Client: The target is the multi-ubiquitin domain-containing protein from Bacteria, and the binder is a nanobody, numbered sequentially along its chain.
Target sequence: MAVEKDIEVEVWVNDKPVVLRGVRQTGASIKQAAITEGVRIDEDFVLSIELGGGRTKLVGDDDEVVVRAGERFLAIENDDNS
Starting nanobody, the first baseline: EVQLVESGGGLVQTGDSLRLSCAASGSDAIFKYMAWFRQAPGKQRELVARVRSSGTIYYADFAKVRFTISRDTAKQTVYLQMSSLRPEDTAVYYCAVLLGTIEYWGQGTQVTVSS

Computed backbone of the complex, before any changes:
Amino acid sequence: MAVEKDIEVEVWVNDKPVVLRGVRQTGASIKQAAITEGVRIDEDFVLSIELGGGRTKLVGDDDEVVVRAGERFLAIENDDNS
Amino acid sequence: EVQLVESGGGLVQTGDSLRLSCAASGSDAIFKYMAWFRQAPGKQRELVARVRSSGTIYYADFAKVRFTISRDTAKQTVYLQMSSLRPEDTAVYYCAVLLGTIEYWGQGTQVTVSS
């Protein structure tokens, strides 16, 4: 049986596939994985998870997320002078 | 449950104006913000403009001169007046509102600007 960190989970960030190592992630770690896989974002982008029904939930850099295969994230440049 | 309906999109020519509207229903709450985003084919979704409950307005650099966001709190409606439209403004325009940590999105309205 694979240990948790050996489990690969494929998610979507801005409609591009991103492979995560392990199911326990943070907003920061999801963005780092997306950057490494060539998604055109940086660490200051605002991350959200799609909930269905035309909703997203903001995911802060330190917020913990248990990811599932096929989950969809939206990362948008932060222009709010933060 | 909050629901958003955008309207006002369409096919126009370079130099034309359009006014987008987005009406929110299903809640009496004061949203932290109401905003417009856009997404062109093959590109990432980007913020166009946002009006906060304080009245503070933000515009992306490409929108500062040509676009005006406004809201009517009584109608729970946000507007985007777009002027001097250019082909690079072609995109699906989405309205969004923030309540707590949840953003609610409209289905999007297509704006196509031909040369």
Every structure and every effect on binding discussed here comes from a structure prediction model, not from a laboratory measurement.

Client: Trial 1 pairs Y58F in CDR2 with I102Y in CDR3. How would you describe the impact on binding?

Consultant: Negative, most likely: predicted binding is far worse, so the baseline stays. Tyr58 hydrogen-bonds to the backbone of the target's Asp79 and lies against that residue; Phe58 keeps only the second contact. At 102, Ile touches target Arg55 and Lys57, and Tyr adds Leu51. The lost hydrogen bond may contribute, but the pair doesn't show which substitution does the harm.

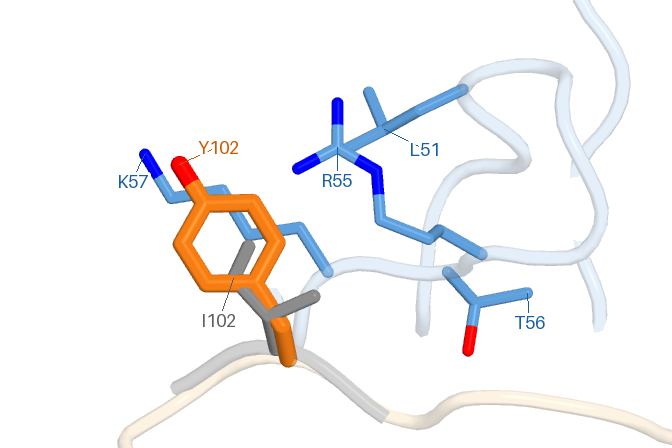
Close-up of I102Y, with the old side chain gray, the new one orange and target residues Leu51, Arg55, Thr56 and Lys57 in blue. Here and below, any dashes link polar atoms that lie close in one sampled model; the text counts only contacts that most of the models share.

Client: Trial 2 makes T101V and I102V, neighbours in CDR3. Does the binder bind the target better with them?

Consultant: No, worse, by the prediction, and the baseline stays. Residue 101 keeps its backbone-to-backbone hydrogen bond with target Leu58, and Val101 also gains contact with Lys57. Val102 still touches Arg55 but loses Lys57. Valine is smaller than isoleucine, so reduced reach at 102 is a plausible reason, though not an isolated one.

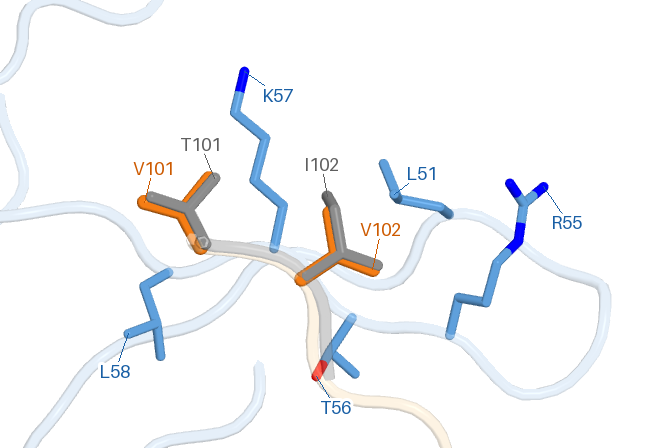
Close-up of T101V and I102V, with target residues Leu51, Arg55, Thr56, Lys57 and Leu58.

Client: Trial 3 combines T101V with E103L, also in CDR3. Should I expect binding to stay intact, or change?

Consultant: Change, for the better, according to the model. Both substitutions are carried forward in a new baseline. Val101 gains Lys57 and keeps the backbone bond with Leu58. Leu103 gives up the glutamate side chain's hydrogen bond to target Thr56 but keeps the backbone one. The Lys57 contact also appears in trial 2, so it can't be the whole explanation; the contacts leave the gain partly unexplained.

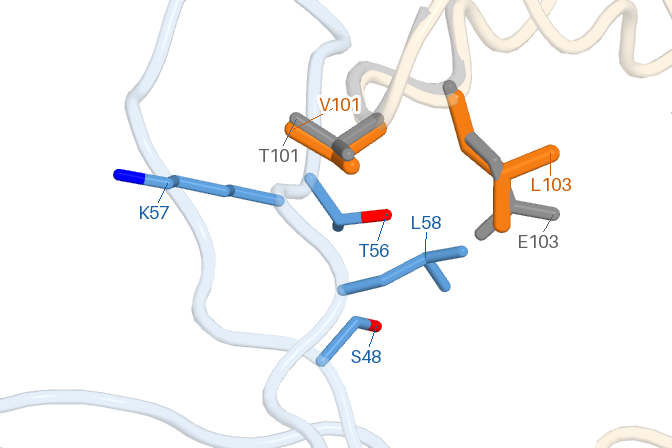
Close-up of T101V and E103L, with target residues Ser48, Thr56, Lys57 and Leu58.

Client: Trial 4 brings L98F and Y104M, at either end of the CDR3 contact stretch. How would you describe the impact on binding?

Consultant: Negative, most likely: the prediction is worse, and the baseline stays. Phe98 still meets target Leu58, as Leu98 does, and Met104 still meets Arg55, as Tyr104 does. Tyr58 even gains contact with Asn81. One possible reason is that methionine lacks the aromatic ring tyrosine offers to the arginine, but Phe98 could equally be at fault.

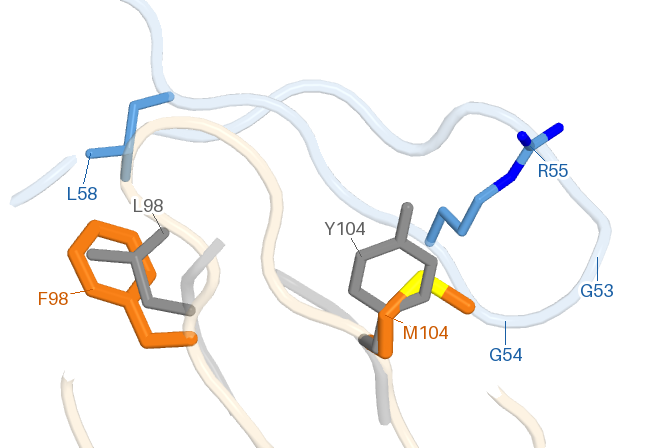
Close-up of L98F and Y104M, with target residues Gly53, Gly54, Arg55 and Leu58.

Client: Trial 5 tries R50E in CDR2 together with I102Y. Does the binder bind the target better?

Consultant: No, it is predicted to bind far worse, and the baseline stays. In this baseline Arg50 has no lasting contact with the target, and neither does Glu50. Tyr102 gains Leu51 but loses Arg55. Leu103 picks up Leu58, while Gln44 in the framework loses its contact with Arg40. A larger, aromatic side chain may suit 102 poorly, though R50E could also contribute.

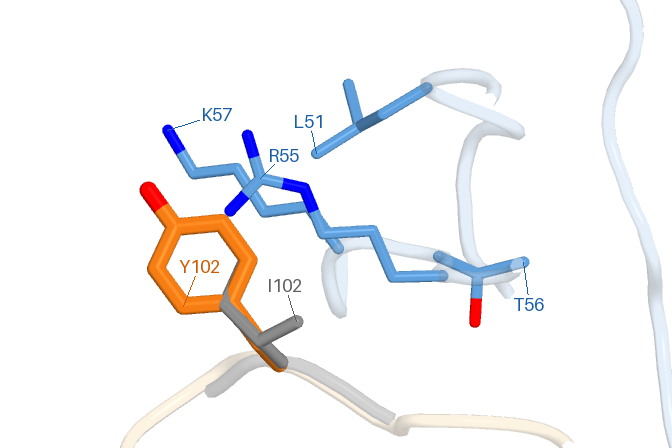
Close-up of I102Y, with target residues Leu51, Arg55, Thr56 and Lys57.

Client: Trial 6 changes M34E in CDR1 and S54D in CDR2. Should I expect binding to stay intact, or change?

Consultant: Change, for the better, in the model's view. Both substitutions join T101V and E103L in the new baseline. Neither position has a lasting contact with the target, before or after. The one recorded gain is elsewhere: framework Arg45 now also touches target Ile76. That is too little to explain the improvement, and the two substitutions can't be told apart.

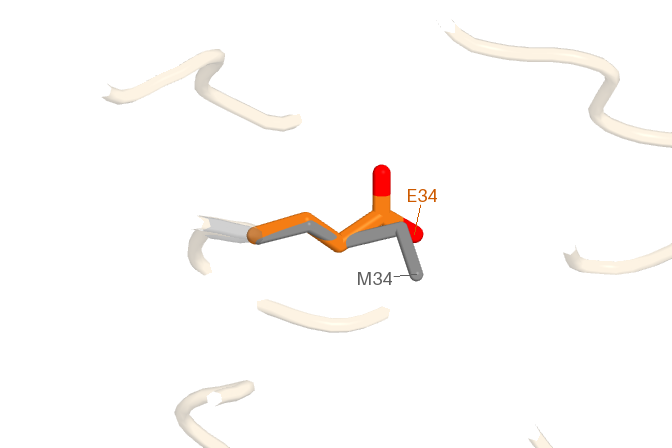
Close-up of M34E; no target residue is close enough to be drawn.

Client: Trial 7 pairs Y58F with Y104G. How would you describe the impact on binding?

Consultant: Negative, most likely, and by a large margin in the prediction; the baseline stays. Tyr58 touches target Asp79 and Tyr104 touches Arg55, but the model settles on no reliable placement for the variant, so its new contacts can't be read. Glycine has no side chain to offer Arg55, a likely part of the loss, though Y58F is present too.

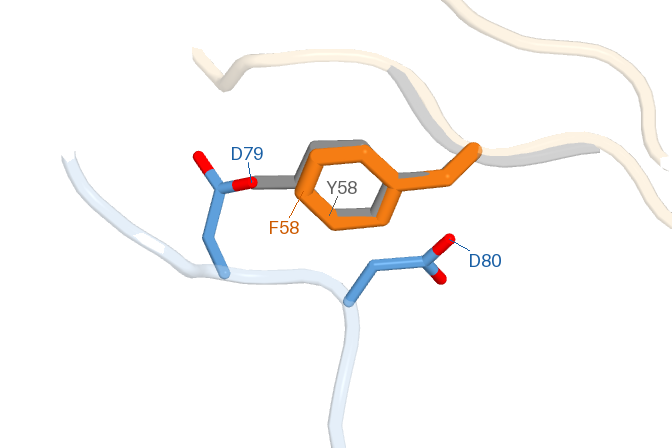
Close-up of Y58F, the variant laid onto the earlier design's pose, with target residues Asp79 and Asp80.

Client: Trial 8 makes R52Y and Y58H, both in CDR2. Is the binder expected to bind better?

Consultant: No, about the same, so the baseline stays. Arg52 has no lasting target contact in this baseline, whereas Tyr52 forms a hydrogen bond to target Asp80. His58 keeps Tyr58's contact with Asp79. The extra hydrogen bond brings no predicted benefit, perhaps because this edge of the interface adds little.

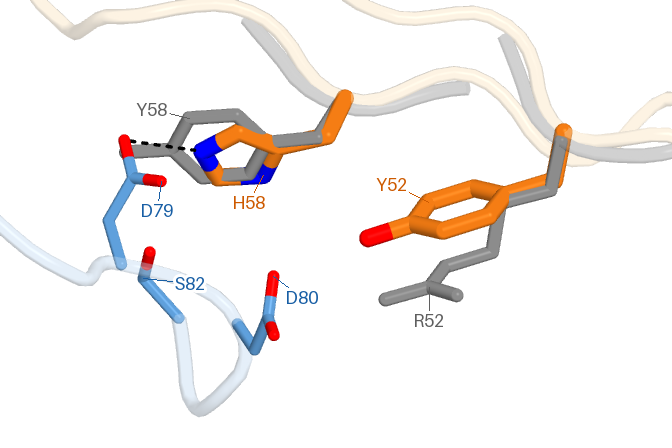
Close-up of R52Y and Y58H, with target residues Asp79, Asp80 and Ser82.

Client: Trial 9 has R50N and I102Q. Should I expect binding to stay intact, or change?

Consultant: Change, for the worse, and the predicted loss is large; the baseline stays. Arg50 makes no lasting contact to lose, whereas Ile102 touches target Arg55 and Lys57. The model can't place the variant with confidence. Swapping a greasy side chain for a polar one at 102 is the likelier cause, but that remains an inference.

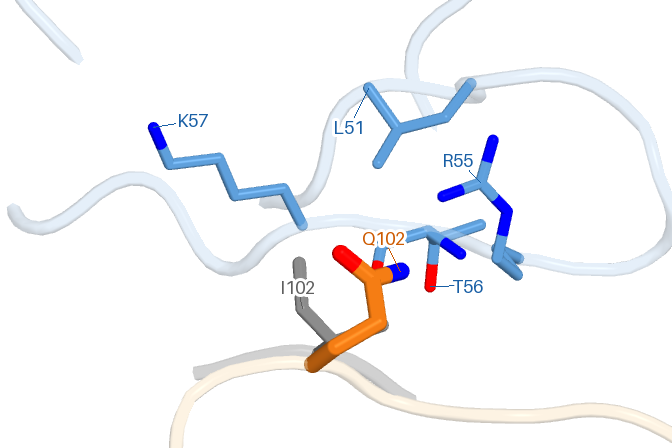
Close-up of I102Q, the variant laid onto the earlier design's pose, with target residues Leu51, Arg55, Thr56 and Lys57.

Client: Trial 10 substitutes I102L and L103Y side by side. How would you describe the impact on binding?

Consultant: Negative, most likely: predicted binding is worse, and the baseline stays. Leu102 keeps target Lys57 but loses Arg55. Tyr103 keeps the backbone hydrogen bond with Thr56 and gains Leu58 and Ile76, while the binder's Arg45 and Trp105 both lose Ile76. The bulky tyrosine may be displacing those framework contacts.

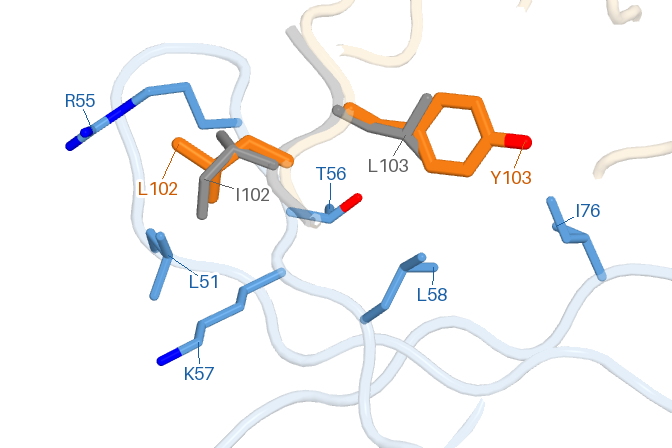
Close-up of I102L and L103Y, with target residues Leu51, Arg55, Thr56, Lys57, Leu58 and Ile76.

Client: Trial 11 combines R50K with I102V. Does the binder bind the target better?

Consultant: No, about the same, as modelled, and the baseline stays. Lys50 forms a salt bridge with target Asp79, where Arg50 has no lasting contact. Val102 keeps Arg55 but loses Lys57, and Gln44 loses Arg40. The new charge pairing may offset the lost contacts.

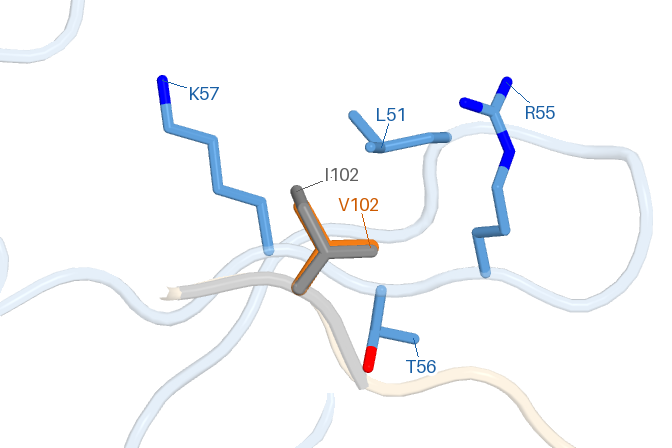
Close-up of I102V, with target residues Leu51, Arg55, Thr56 and Lys57.

Client: Trial 12 pairs Y58F with L98Y. Should I expect binding to stay intact, or change?

Consultant: Change, for the worse, with a large predicted drop; the baseline stays. Phe58 still touches target Asp79 and Tyr98 still touches Leu58. The losses are nearby: Arg45 no longer meets Ile76, and Val101 loses its backbone hydrogen bond with Leu58. The larger Tyr98 may disturb that pairing, but Y58F isn't ruled out.

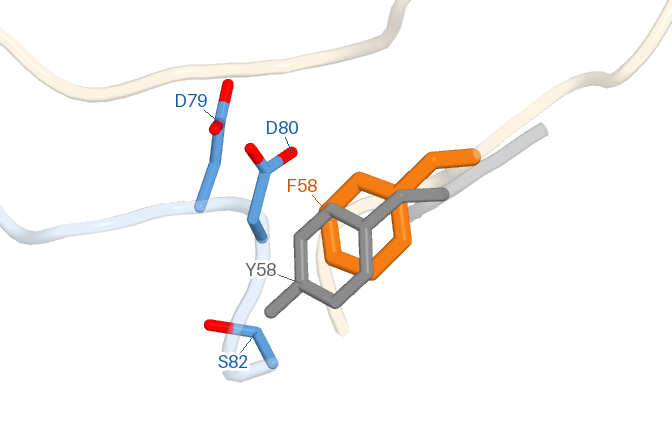
Close-up of Y58F, with target residues Asp79, Asp80 and Ser82.

Client: Trial 13 makes V101F and I102S. How would you describe the impact on binding?

Consultant: Negative, most likely, and far worse in the prediction; the baseline stays. Val101 touches target Lys57 and pairs through its backbone with Leu58, while Ile102 touches Arg55 and Lys57. No trustworthy arrangement emerges for the variant. Serine is small and polar, a poor replacement for isoleucine's greasy surface, but the bulk of Phe101 may hurt as well.

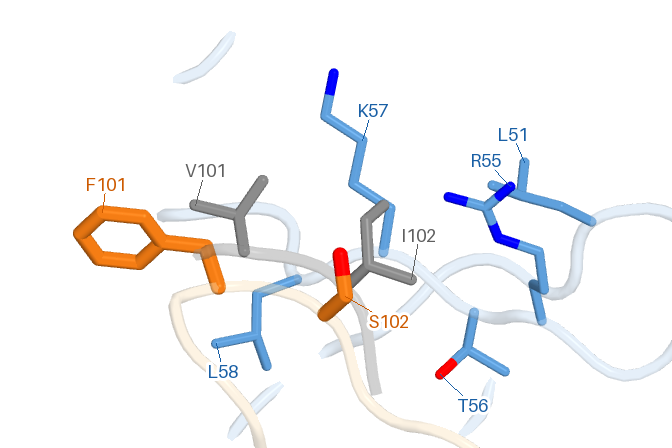
Close-up of V101F and I102S, with target residues Leu51, Arg55, Thr56, Lys57 and Leu58.

Client: Trial 14 tries Y58K with I102Y. Does the binder bind the target better?

Consultant: No, worse, by the prediction, and the baseline stays. Lys58 only grazes target Asn78 and Asp79, where Tyr58 has a firmer contact with Asp79. Tyr102 adds Leu51 to Arg55 and Lys57, and Leu103 gains Leu58, but Arg45 and Trp105 both lose Ile76. Lysine's positive charge beside an acidic residue evidently isn't enough to compensate in the model.

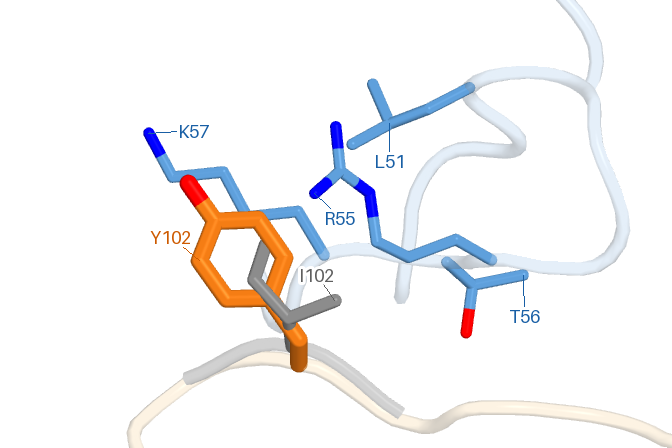
Close-up of I102Y, with target residues Leu51, Arg55, Thr56 and Lys57.

Client: Trial 15 changes R52E and Y58I in CDR2. Should I expect binding to stay intact, or change?

Consultant: Stay intact, as far as the model can tell; the baseline is unchanged. Neither Arg52 nor Glu52 holds a lasting target contact, and Ile58 keeps the contact with target Asp79. An aromatic ring therefore doesn't seem essential at 58.

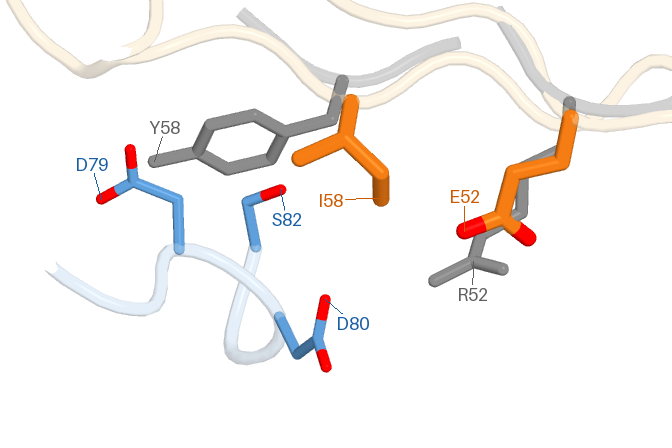
Close-up of R52E and Y58I, with target residues Asp79, Asp80 and Ser82.

Client: Trial 16 has R52S and I102N. How would you describe the impact on binding?

Consultant: Negative, most likely: predicted binding is far worse, and the baseline stays. Arg52 has no lasting contact to give up, but Ile102 has target Arg55 and Lys57. The variant's placement is too uncertain to read. Polar Asn102 is the likelier culprit, since position 52 accepts other changes in trials 8 and 15.

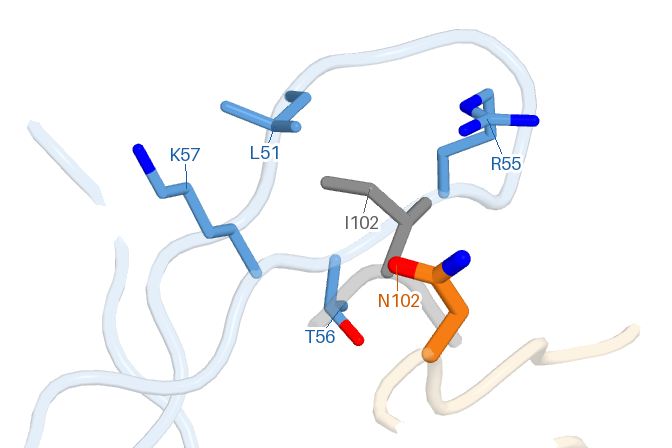
Close-up of I102N, with target residues Leu51, Arg55, Thr56 and Lys57.

Client: Trial 17 pairs R50M with L98F. Does the binder bind the target better?

Consultant: No, far worse, the model predicts, and the baseline stays. Arg50 has no lasting contact, while Leu98 touches target Leu58. The variant gets no dependable placement, so the contacts can't say which substitution matters more.

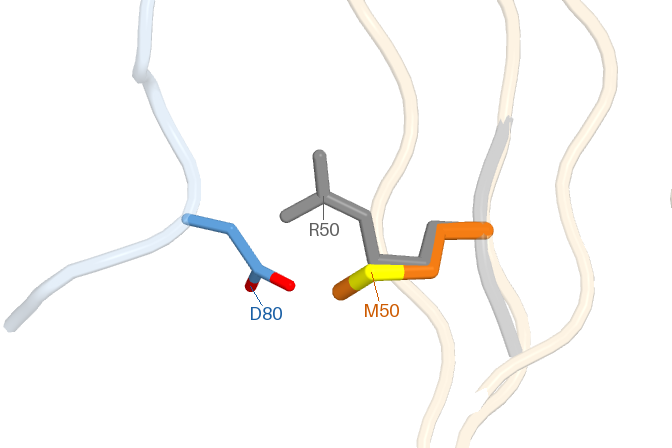
Close-up of R50M, the variant laid onto the earlier design's pose, with target residue Asp80.

Client: Which design is the overall best?

Consultant: The baseline set in trial 6, with M34E, S54D, T101V and E103L. It is predicted to bind far better than the starting nanobody.
Final nanobody: EVQLVESGGGLVQTGDSLRLSCAASGSDAIFKYEAWFRQAPGKQRELVARVRSDGTIYYADFAKVRFTISRDTAKQTVYLQMSSLRPEDTAVYYCAVLLGVILYWGQGTQVTVSS

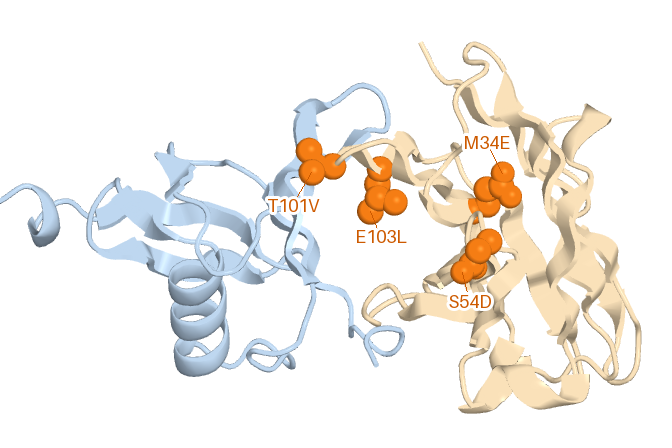
The whole final complex, target pale blue and binder pale orange, with the side chains that differ from the start as orange spheres.

Client: What does this target want from a binder?

Consultant: The predictions favor a CDR3 that pairs with the target strand through its backbone and presents mostly greasy side chains. Residues 101 and 103 supply backbone hydrogen bonds to target Leu58 and Thr56, and Val101 with Leu103 is the favored combination. Position 102 wants a medium-sized, branched greasy side chain against Arg55 and Lys57: Ile is best, and Val is tolerated in one pairing but not another. Avoid Tyr, Gln, Ser and Asn there; every pair containing one is predicted to lose, though none is tested alone.

Keep Leu98 against Leu58, and Tyr104 against Arg55; each replacement tried comes with a loss, always beside a second substitution. In the framework, Trp105, Arg45, Phe37, Gln44 and Glu1 hold much of the remaining surface, and Glu1 forms a salt bridge with Arg55. They are never substituted, so their importance is inferred from contacts alone.

CDR2 looks more forgiving. Position 58 needs a side chain that rests against Asp79: Tyr, His and Ile serve, while Phe appears only in losing pairs. Position 52 tolerates Tyr or Glu. At 50, a positive charge suits the acidic Asp79 and Asp80, and Lys holds level; Glu, Asn and Met appear only in losing pairs. M34E and S54D help as a pair for reasons the contacts don't reveal, so they make a weaker general rule.